Reshaping a minibinder against a bacterial ubiquitin-like domain

The binder covers a stretch of strands and neighbouring loops on its target, a bacterial ubiquitin-like domain-containing protein. This surface mixes nonpolar valines and prolines with histidines, serines and lysines. The binder has 71 residues and meets it with two helices.

Target sequence: MRVVSVEIEDVTGAKRQRADIPDDIPLKRVLTALVTKMKLPAVSPSGSPLNYQLHHKASGRSLSESDTLSNAGIRDGAVLKIHPVVVAG

Starting binder: MKKMTRAEYRARKEDIRDIFRAVVRDIRREARRSGSMSKRAVRRKIDAAFQSYLYQLYLLKQLYRRQHAGD

Folding the sequences together gives this model.
């Protein structure tokens, strides 16, 4: 098991979190932990449910929940943006 | 927390646009690869991506306004 050190930043830049993440766990589990730790809302002001995605700024890629950091090629020092996604109706 | 400069605000707006472009690109790529996704399903996913983009801009604008209240 390897641990990758990343900087997690919310979409506004107001919330920043350094995280040491095992590179072999599904990002769905990573996202669940980050949402709790960063106290991100589960619903929009209009009441719509929200999910969250990670975006790798340097490569311009949105990362799949089923990927791992290893599979996505994310290395130490990467900046990942965590952004809210409106659930498709 | 330090006030976001106008240059930072513009840069973060561009980041949000880049995220939106990447999401749409991924939706279209999936539709081509899958072959089974209807045009209506693709449109629904792109519409949701656009609503996500608008919400992210709203969050950024709300923060910027709060930091610059009284300016």
């Amino acid at each position: 098991m390897r641990v990758v050190s990343v900087e997690i930043e919310d979409v506004t830049g107001a919330k920043r979190q350094r995280a040491d993440i095992p590179d072999d766990i599904p990002l769905k589990r990573v996202l669940t932990a980050l949402v709790t730790k960063m106290k991100l809302p589960a619903v929009s002001p209009s009441g719509s449910p929200l999910n969250y995605q990670l975006h790798h700024k340097a490569s311009g890629r949105s990362l799949s929940e089923s990927d791992t950091l290893s599979n996505a090629g994310i290395r130490d020092g990467a900046v990942l943006k965590i952004h809210p996604v409106v659930v498709a109706g | 927390m330090k006030k976001m400069t106008r240059a930072e605000y513009r840069a973060r707006k561009e980041d949000i646009r880049d995220i939106f472009r990447a999401v749409v690109r991924d939706i279209r790529r999936e539709a081509r690869r899958s072959g089974s996704m209807s045009k209506r399903a693709v449109r629904r996913k792109i519409d949701a991506a656009f609503q996500s983009y608008l919400y992210q801009l709203y969050l950024l604008k709300q923060l910027y306004r709060r930091q610059h209240a009284g300016d």

All structures and outcomes here are computed, and none is measured in an experiment. Each trial mutates the template, meaning the best design so far. Binder residues are spelled out (isoleucine 19), while target residues take three-letter names (His55).

Q: Trial 1 changes isoleucine 19 to valine, arginine 44 to aspartate, leucine 59 to isoleucine and leucine 63 to proline. Isoleucine 19, in the first helix, rests on His55 and His83. In the second helix, arginine 44 grazes Gly89, leucine 59 grazes Val11, Thr12 and Pro84, and leucine 63 lies against Thr12. Is this variant predicted to bind less well than the template?

A: Yes, far less well, so the starting design remains the template. Valine keeps both histidines and isoleucine 59 settles on Val11 and Pro84, but aspartate has no stable partner and proline hardly reaches Thr12. Proline may disturb the helix, though no single mutation can be blamed.

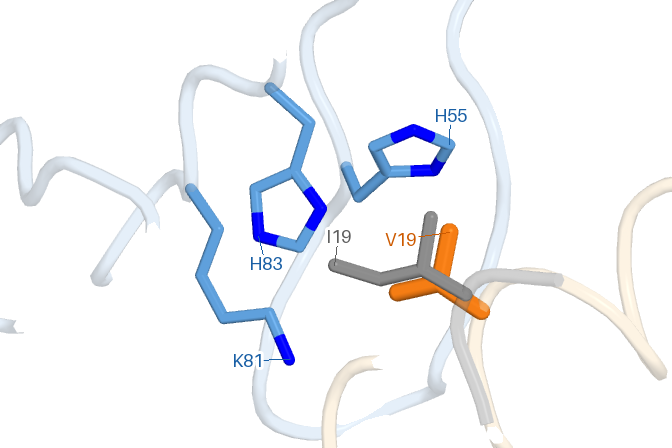
Isoleucine 19 to valine, with the old side chain gray, the new one orange, and target His55, Lys81 and His83 blue. Here and below, any dashes link polar atoms that lie close in one sampled model; the discussion ignores those that don't recur across predictions.

Q: Trial 2 changes aspartate 18 to methionine and isoleucine 19 to lysine. The aspartate brushes His55, one of the isoleucine's histidine partners. Is the pair harmful or helpful?

A: Very harmful, by prediction. The binder cannot be placed reliably, perhaps because a charged lysine is costly to bury against the histidine rings.

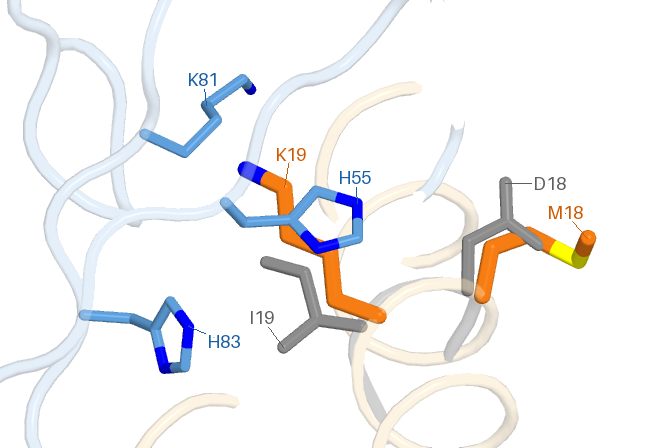
Isoleucine 19 to lysine and aspartate 18 to methionine, overlaid on the template's pose near His55, Lys81 and His83.

Q: Trial 3 changes isoleucine 19 to valine, aspartate 26 to arginine, serine 52 to alanine and lysine 61 to phenylalanine. The isoleucine meets the histidines, the aspartate skims Ser62, the serine hydrogen-bonds to the Val86 backbone, and the lysine has no lasting contact. Is predicted binding better, or not?

A: Not. It's worse. Arginine hydrogen-bonds to Gln53 and Ser62, and alanine touches Val85, but the Val86 bond disappears and glutamine 56 loses His83. Those losses may outweigh the gains.

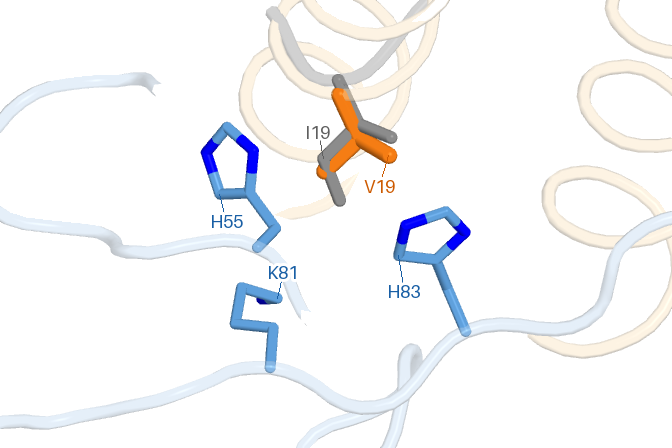
Isoleucine 19 to valine beside His55, Lys81 and His83.

Q: Trial 4 changes isoleucine 19 to valine, again at the histidines, and tyrosine 55 to glutamine. The tyrosine, in the second helix, nestles among Ser44, Pro45, Leu50 and Pro84. Is this variant predicted to bind less well?

A: Yes, much less well, with no dependable placement. Glutamine probably cannot replace a broad ring against prolines and leucine, although valine may contribute.

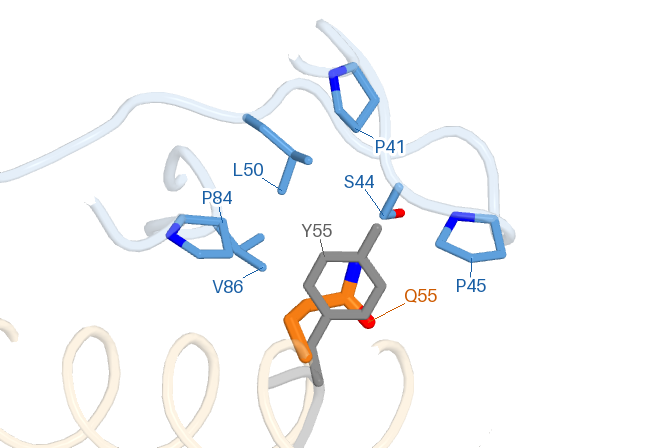
Tyrosine 55 to glutamine among Ser44, Pro45, Leu50 and Pro84.

Q: Trial 5 changes isoleucine 16 to valine, alanine 48 to aspartate, glutamine 51 to isoleucine and glutamine 56 to phenylalanine. The first three touch Val11, Ala88 and Val86, respectively. Glutamine 56 sits against Val11, His83 and Pro84, hydrogen-bonding to His83 and the Pro84 backbone. Is the set harmful or helpful?

A: Very harmful, apparently, and the computed complex is uncertain. A rigid ring at position 56 or a charge beside Ala88 could fit badly.

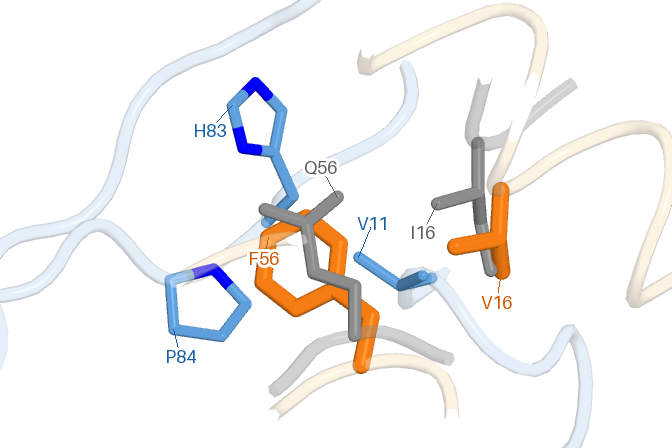
Glutamine 56 to phenylalanine and isoleucine 16 to valine near Val11, His83 and Pro84.

Q: Trial 6 changes arginine 44 to proline, tyrosine 55 to valine, leucine 60 to valine and leucine 63 to alanine. The arginine grazes Gly89, the tyrosine lies between Pro45 and Pro84, and both leucines touch Thr12. Is modelled binding better, or not?

A: No, it's worse. Valine 55 loses Pro45 and Leu50, while alanine keeps Thr12. Valine 60 and leucine 59 now meet Val11, which isoleucine 16 leaves. Smaller side chains probably cover less surface, and proline may strain the helix.

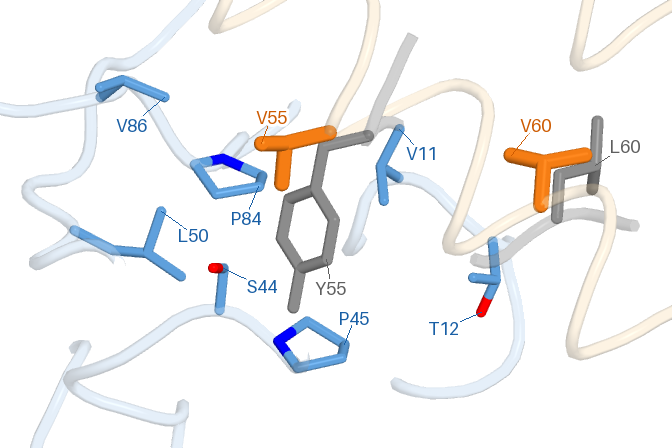
Tyrosine 55 to valine and leucine 60 to valine with Val11, Thr12, Pro45, Leu50 and Pro84.

Q: Trial 7 changes aspartate 15 to tryptophan and isoleucine 16 to tryptophan, both in the first helix. The aspartate forms salt bridges with Lys57 and Lys81, and the isoleucine touches Val11. Is this variant expected to bind less well?

A: Yes, far less well, and its position is unresolved. Removing a complementary charge and adding bulky rings could both hurt.

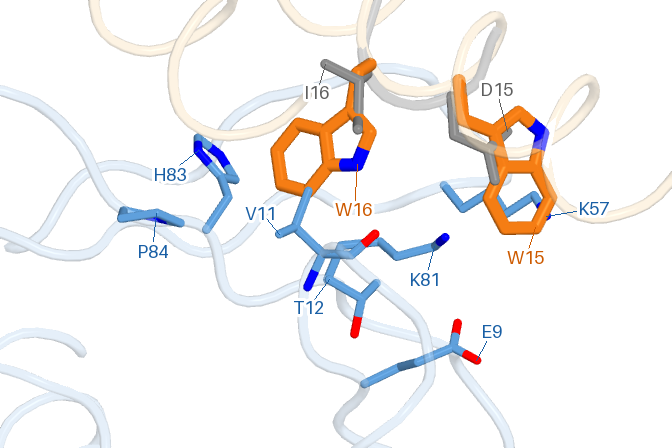
Aspartate 15 and isoleucine 16 to tryptophan, overlaid on the template's pose near Val11, Lys57 and Lys81.

Q: Trial 8 changes methionine 1 to histidine and glutamine 51 to methionine. The old residues lie against Ala14 and Val86, respectively. Is the pair harmful or helpful?

A: Neither, by prediction. Histidine finds no regular partner and methionine 51 only brushes Val86, suggesting that neither original contact is essential.

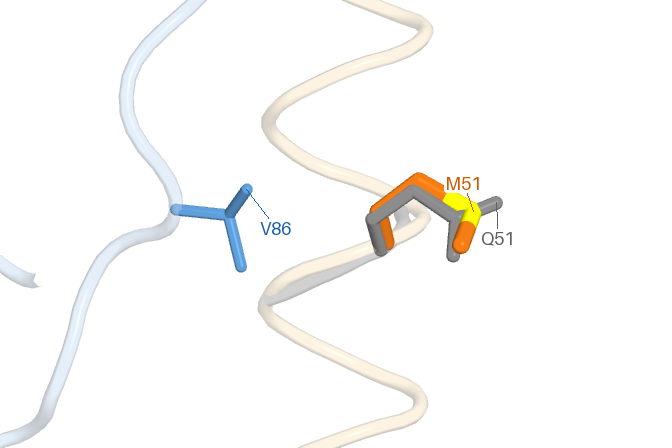
Glutamine 51 to methionine beside Val86.

Q: Trial 9 changes methionine 1 to arginine and arginine 44 to asparagine. The methionine touches Ala14, and arginine 44 just reaches Gly89. Is predicted binding better, or not?

A: Not better; about unchanged. Neither replacement holds on to the target, so these positions seem peripheral.

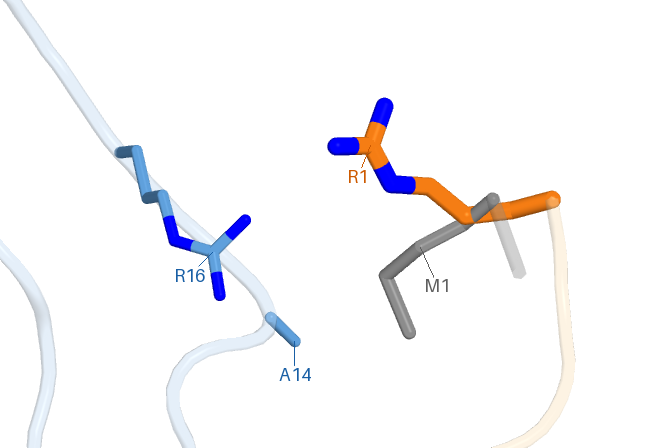
Methionine 1 to arginine near Ala14 and Arg16.

Q: Trial 10 changes arginine 12 to threonine and tyrosine 58 to alanine. The arginine forms a salt bridge with Glu9 and rests on the target's Thr12, hydrogen-bonding to its backbone, but sits near positive Arg16 and Lys81. The tyrosine skims Pro45. Is this variant predicted to bind less well?

A: No, about as well, and the template stays. The new threonine touches Thr12 without either bond, alanine makes no stable contact, and aspartate 15 loses its Lys81 bridge. Reduced repulsion may offset the lost attractions.

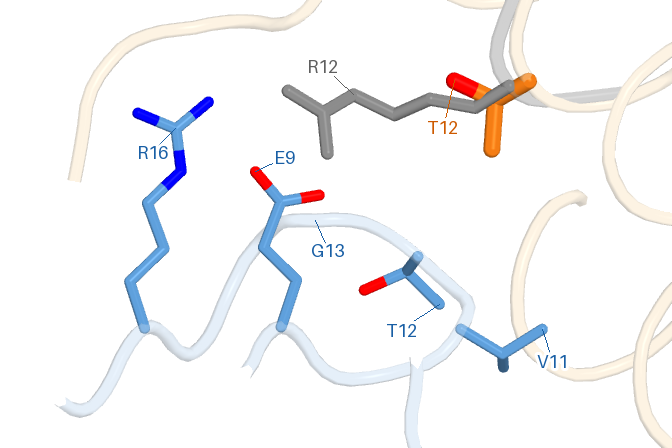
Arginine 12 to threonine near target Glu9, Thr12 and Arg16.

Q: Trial 11 changes isoleucine 19 to phenylalanine, leucine 59 to asparagine, leucine 60 to lysine and leucine 63 to glutamate. The isoleucine covers the histidines, and the leucines gather around Thr12. Is the set harmful or helpful?

A: Very harmful, in the prediction, which gives no trustworthy arrangement. Turning a nonpolar helix face polar is a plausible cause, as is crowding by phenylalanine.

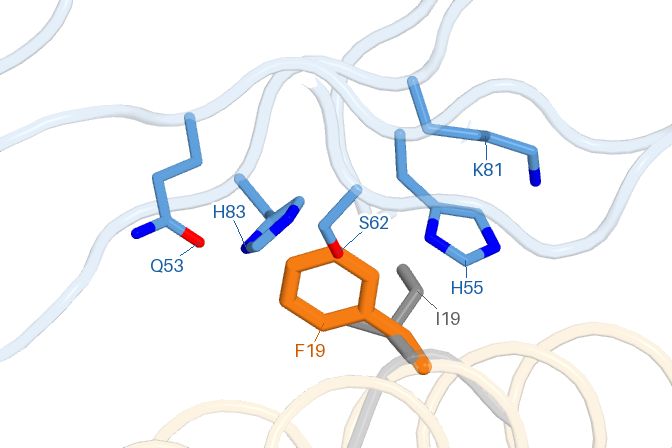
Isoleucine 19 to phenylalanine, overlaid on the template's pose near Gln53, His55 and His83.

Q: Trial 12 changes isoleucine 16 to methionine, isoleucine 19 to leucine, tyrosine 55 to valine and leucine 60 to glycine. In order, the old residues touch Val11, the histidines, the Pro45 patch and Thr12. Is computed binding better, or not?

A: Not. It's far worse, and the new contacts are uncertain. Valine and glycine remove nonpolar bulk, and glycine may also loosen the helix.

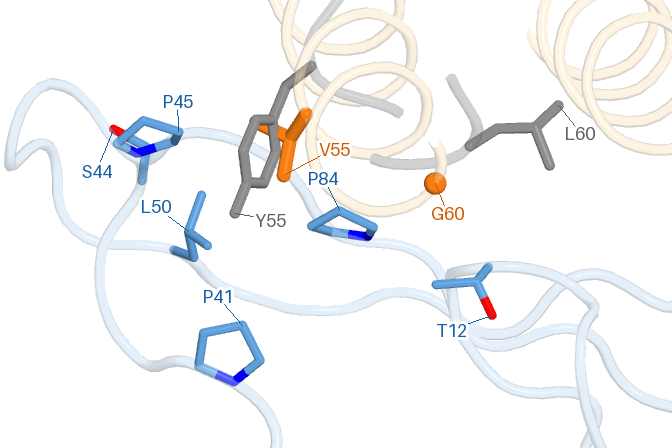
Tyrosine 55 to valine and leucine 60 to glycine with Thr12, Pro45, Leu50 and Pro84.

Q: Trial 13 changes alanine 48 to leucine, glutamine 56 to isoleucine, leucine 59 to serine and leucine 60 to glutamine. The alanine meets Ala88, glutamine 56 bonds to His83 and Pro84, and the leucines lie by Thr12. Is this variant predicted to bind less well?

A: Yes, much less well. Positions 48 and 60 keep their partners and some contacts appear elsewhere, but isoleucine 56 reaches only Val11 and Pro84. Losing His83 may matter, as may the polar replacements for the leucines.

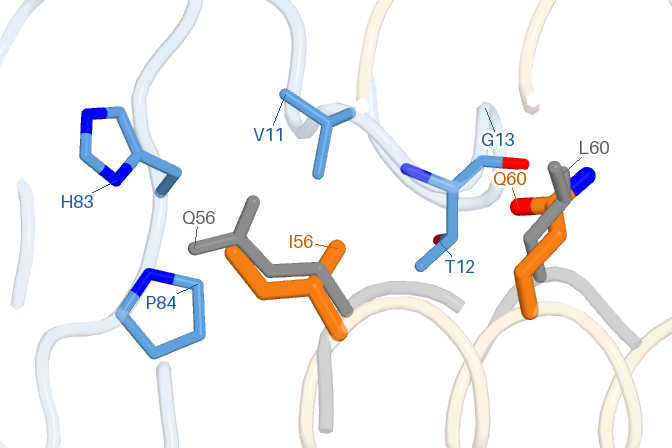
Glutamine 56 to isoleucine and leucine 60 to glutamine near Val11, Thr12, His83 and Pro84.

Q: Trial 14 changes arginine 12 to glutamine, isoleucine 16 to arginine, isoleucine 19 to phenylalanine and aspartate 26 to glycine. These first-helix positions meet Glu9 and Thr12, then Val11, the histidines and, faintly, Ser62. Is the set harmful or helpful?

A: Very harmful, apparently, with no convincing modelled complex. A charge against nonpolar Val11 or an oversized ring at position 19 could be responsible.

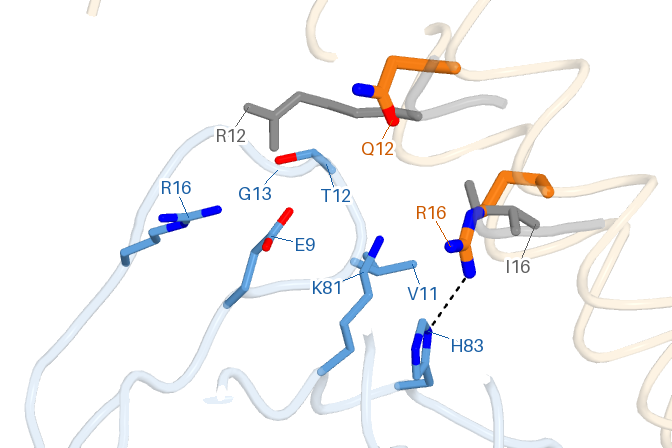
Arginine 12 to glutamine and isoleucine 16 to arginine near Glu9, Val11, Thr12 and Lys81.

Q: Trial 15 changes serine 52 to tyrosine and leucine 63 to tyrosine. The serine bonds to the Val86 backbone, and the leucine rests on Thr12. Is predicted binding better, or not?

A: No, far worse, and the binder's placement is doubtful. A position so near the target's backbone probably lacks room for a ring, though either tyrosine could be at fault.

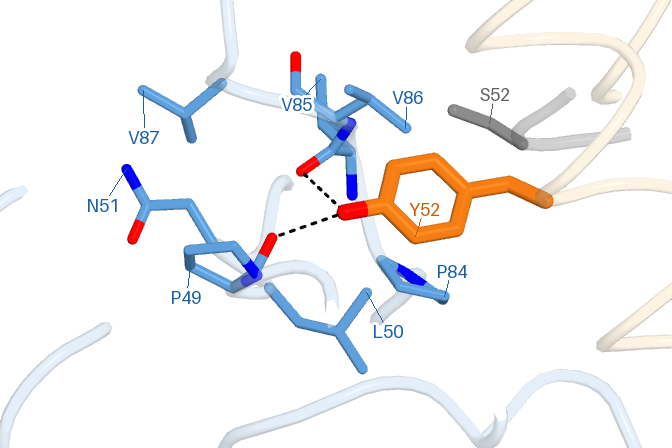
Serine 52 to tyrosine beside Leu50, Pro84, Val85 and Val86.

Q: Trial 16 changes methionine 1 to isoleucine and glutamine 56 to leucine. The methionine touches Ala14, and the glutamine contacts Val11, His83 and Pro84. Is this variant expected to bind less well?

A: Yes, less well. Isoleucine leaves Ala14, and leucine keeps glutamine's neighbours without its hydrogen bonds. Since position 1 tolerates other mutations, leucine is the likelier cause, and its branched shape may suit this site poorly.

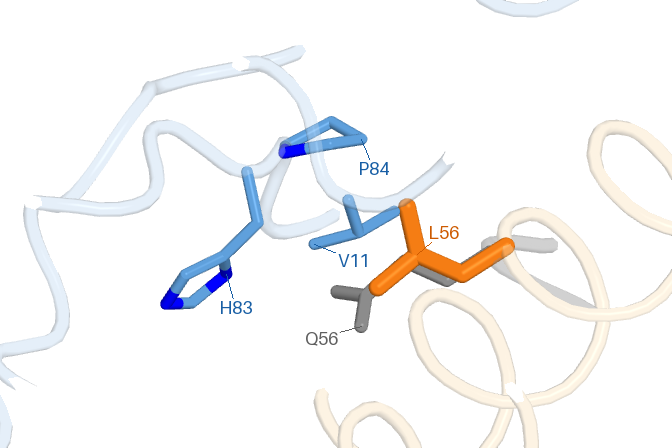
Glutamine 56 to leucine with Val11, His83 and Pro84.

Q: Trial 17 changes arginine 44 to alanine and leucine 60 to phenylalanine. The arginine grazes Gly89, and the leucine lies on Thr12. Is the pair harmful or helpful?

A: Very harmful, by prediction, leaving no reliable contacts to inspect. Arginine 44 appears dispensable in trial 9, so the ring probably crowds the Thr12 loop.

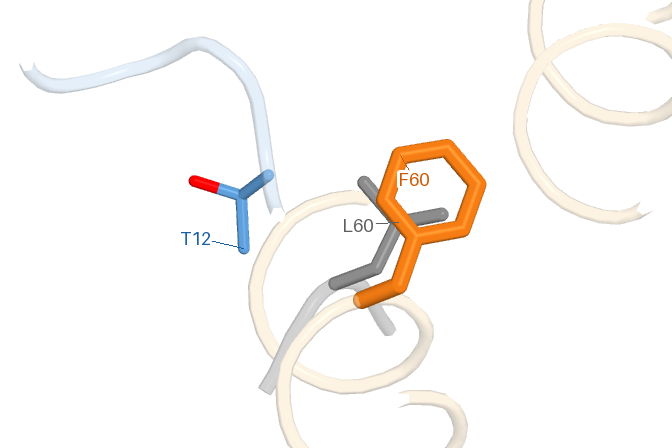
Leucine 60 to phenylalanine beside Thr12.

Q: Trial 18 changes alanine 48 to serine and glutamine 56 to methionine. The alanine touches Ala88, while the glutamine sits against Val11 and bonds to His83 and Pro84. Is predicted binding better, or not?

A: Far better, yes, and this variant becomes the template. The new serine hydrogen-bonds to the Val86 backbone, methionine lies against Val11, His83 and Pro84, and aspartate 15 now presses on Lys81. Glutamine's hydrogen bonds therefore seem dispensable. Flexible, unbranched methionine may fit where leucine, isoleucine and phenylalanine do not, but this trial cannot divide the credit.

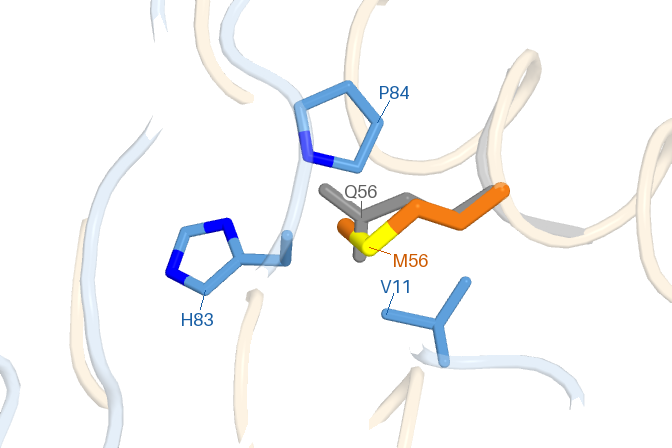
Glutamine 56 to methionine with Val11, His83 and Pro84.

Q: Trial 19 changes arginine 12 to lysine, alanine 22 to valine, serine 48 to alanine and glutamine 51 to glutamate. The arginine bonds to the Thr12 backbone, alanine 22 skims His55, Gly60 and Ser62, the serine bonds to Val86, and the glutamine rests on Val86. Is this variant predicted to bind less well than the new template?

A: No, better, and all four mutations are kept. Valine meets His55, Arg61 and Ser62, and glutamate adds a hydrogen bond to the target's Ser48. Alanine 48 touches Val86 and Ala88. Lysine stays on Thr12 without the bond, near positive Lys81, while aspartate 15 loses Lys81 and arginine 25 loses a bond to the Gly60 backbone. Wider packing and the new bond may outweigh these losses. Since serine 48 can go, methionine 56 probably explains much of the previous gain.

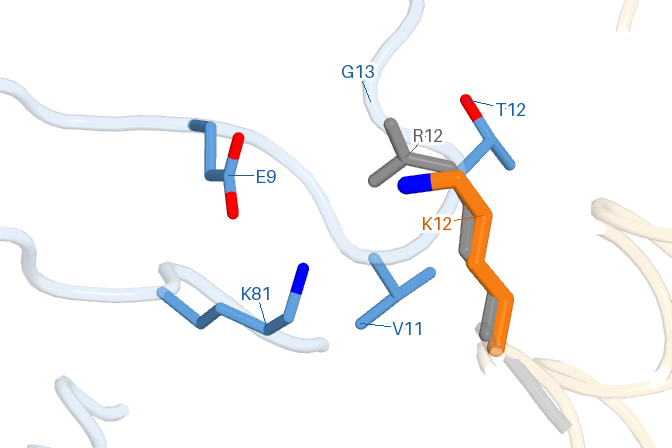
Arginine 12 to lysine near target Glu9, Thr12 and Lys81.

This last variant is the best overall, with predicted binding far better than the start. It carries arginine 12 to lysine, alanine 22 to valine, glutamine 51 to glutamate and glutamine 56 to methionine.

Final binder: MKKMTRAEYRAKKEDIRDIFRVVVRDIRREARRSGSMSKRAVRRKIDAAFESYLYMLYLLKQLYRRQHAGD

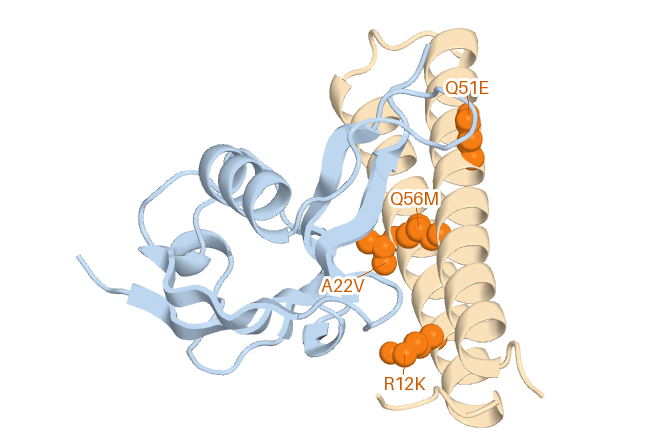
The final complex, with the target pale blue, the binder pale orange and side chains that differ from the start as orange spheres.

For this target, the predictions favor closely fitted nonpolar side chains: methionine 56 against Val11, His83 and Pro84, the ring of tyrosine 55 among Pro45, Leu50 and Pro84, and isoleucine 19 on His55 and His83. Valine 22 extends the packing toward Ser62, and leucines 60 and 63 cover Thr12 and Ala14. Polar support comes from aspartate 15 at Lys57, small serine 52 at the Val86 backbone and glutamate 51 at the target's Ser48. Binder positions 1, 12, 44, 51 and 58 appear to allow some variety.

The predictions disfavor new aromatic rings at binder positions 15, 16, 19, 52, 56 and 60, branched side chains at 56, shrinking tyrosine 55, charges on the nonpolar face, and proline or glycine within the helices. Every trial combines mutations, so each of these preferences is an inference.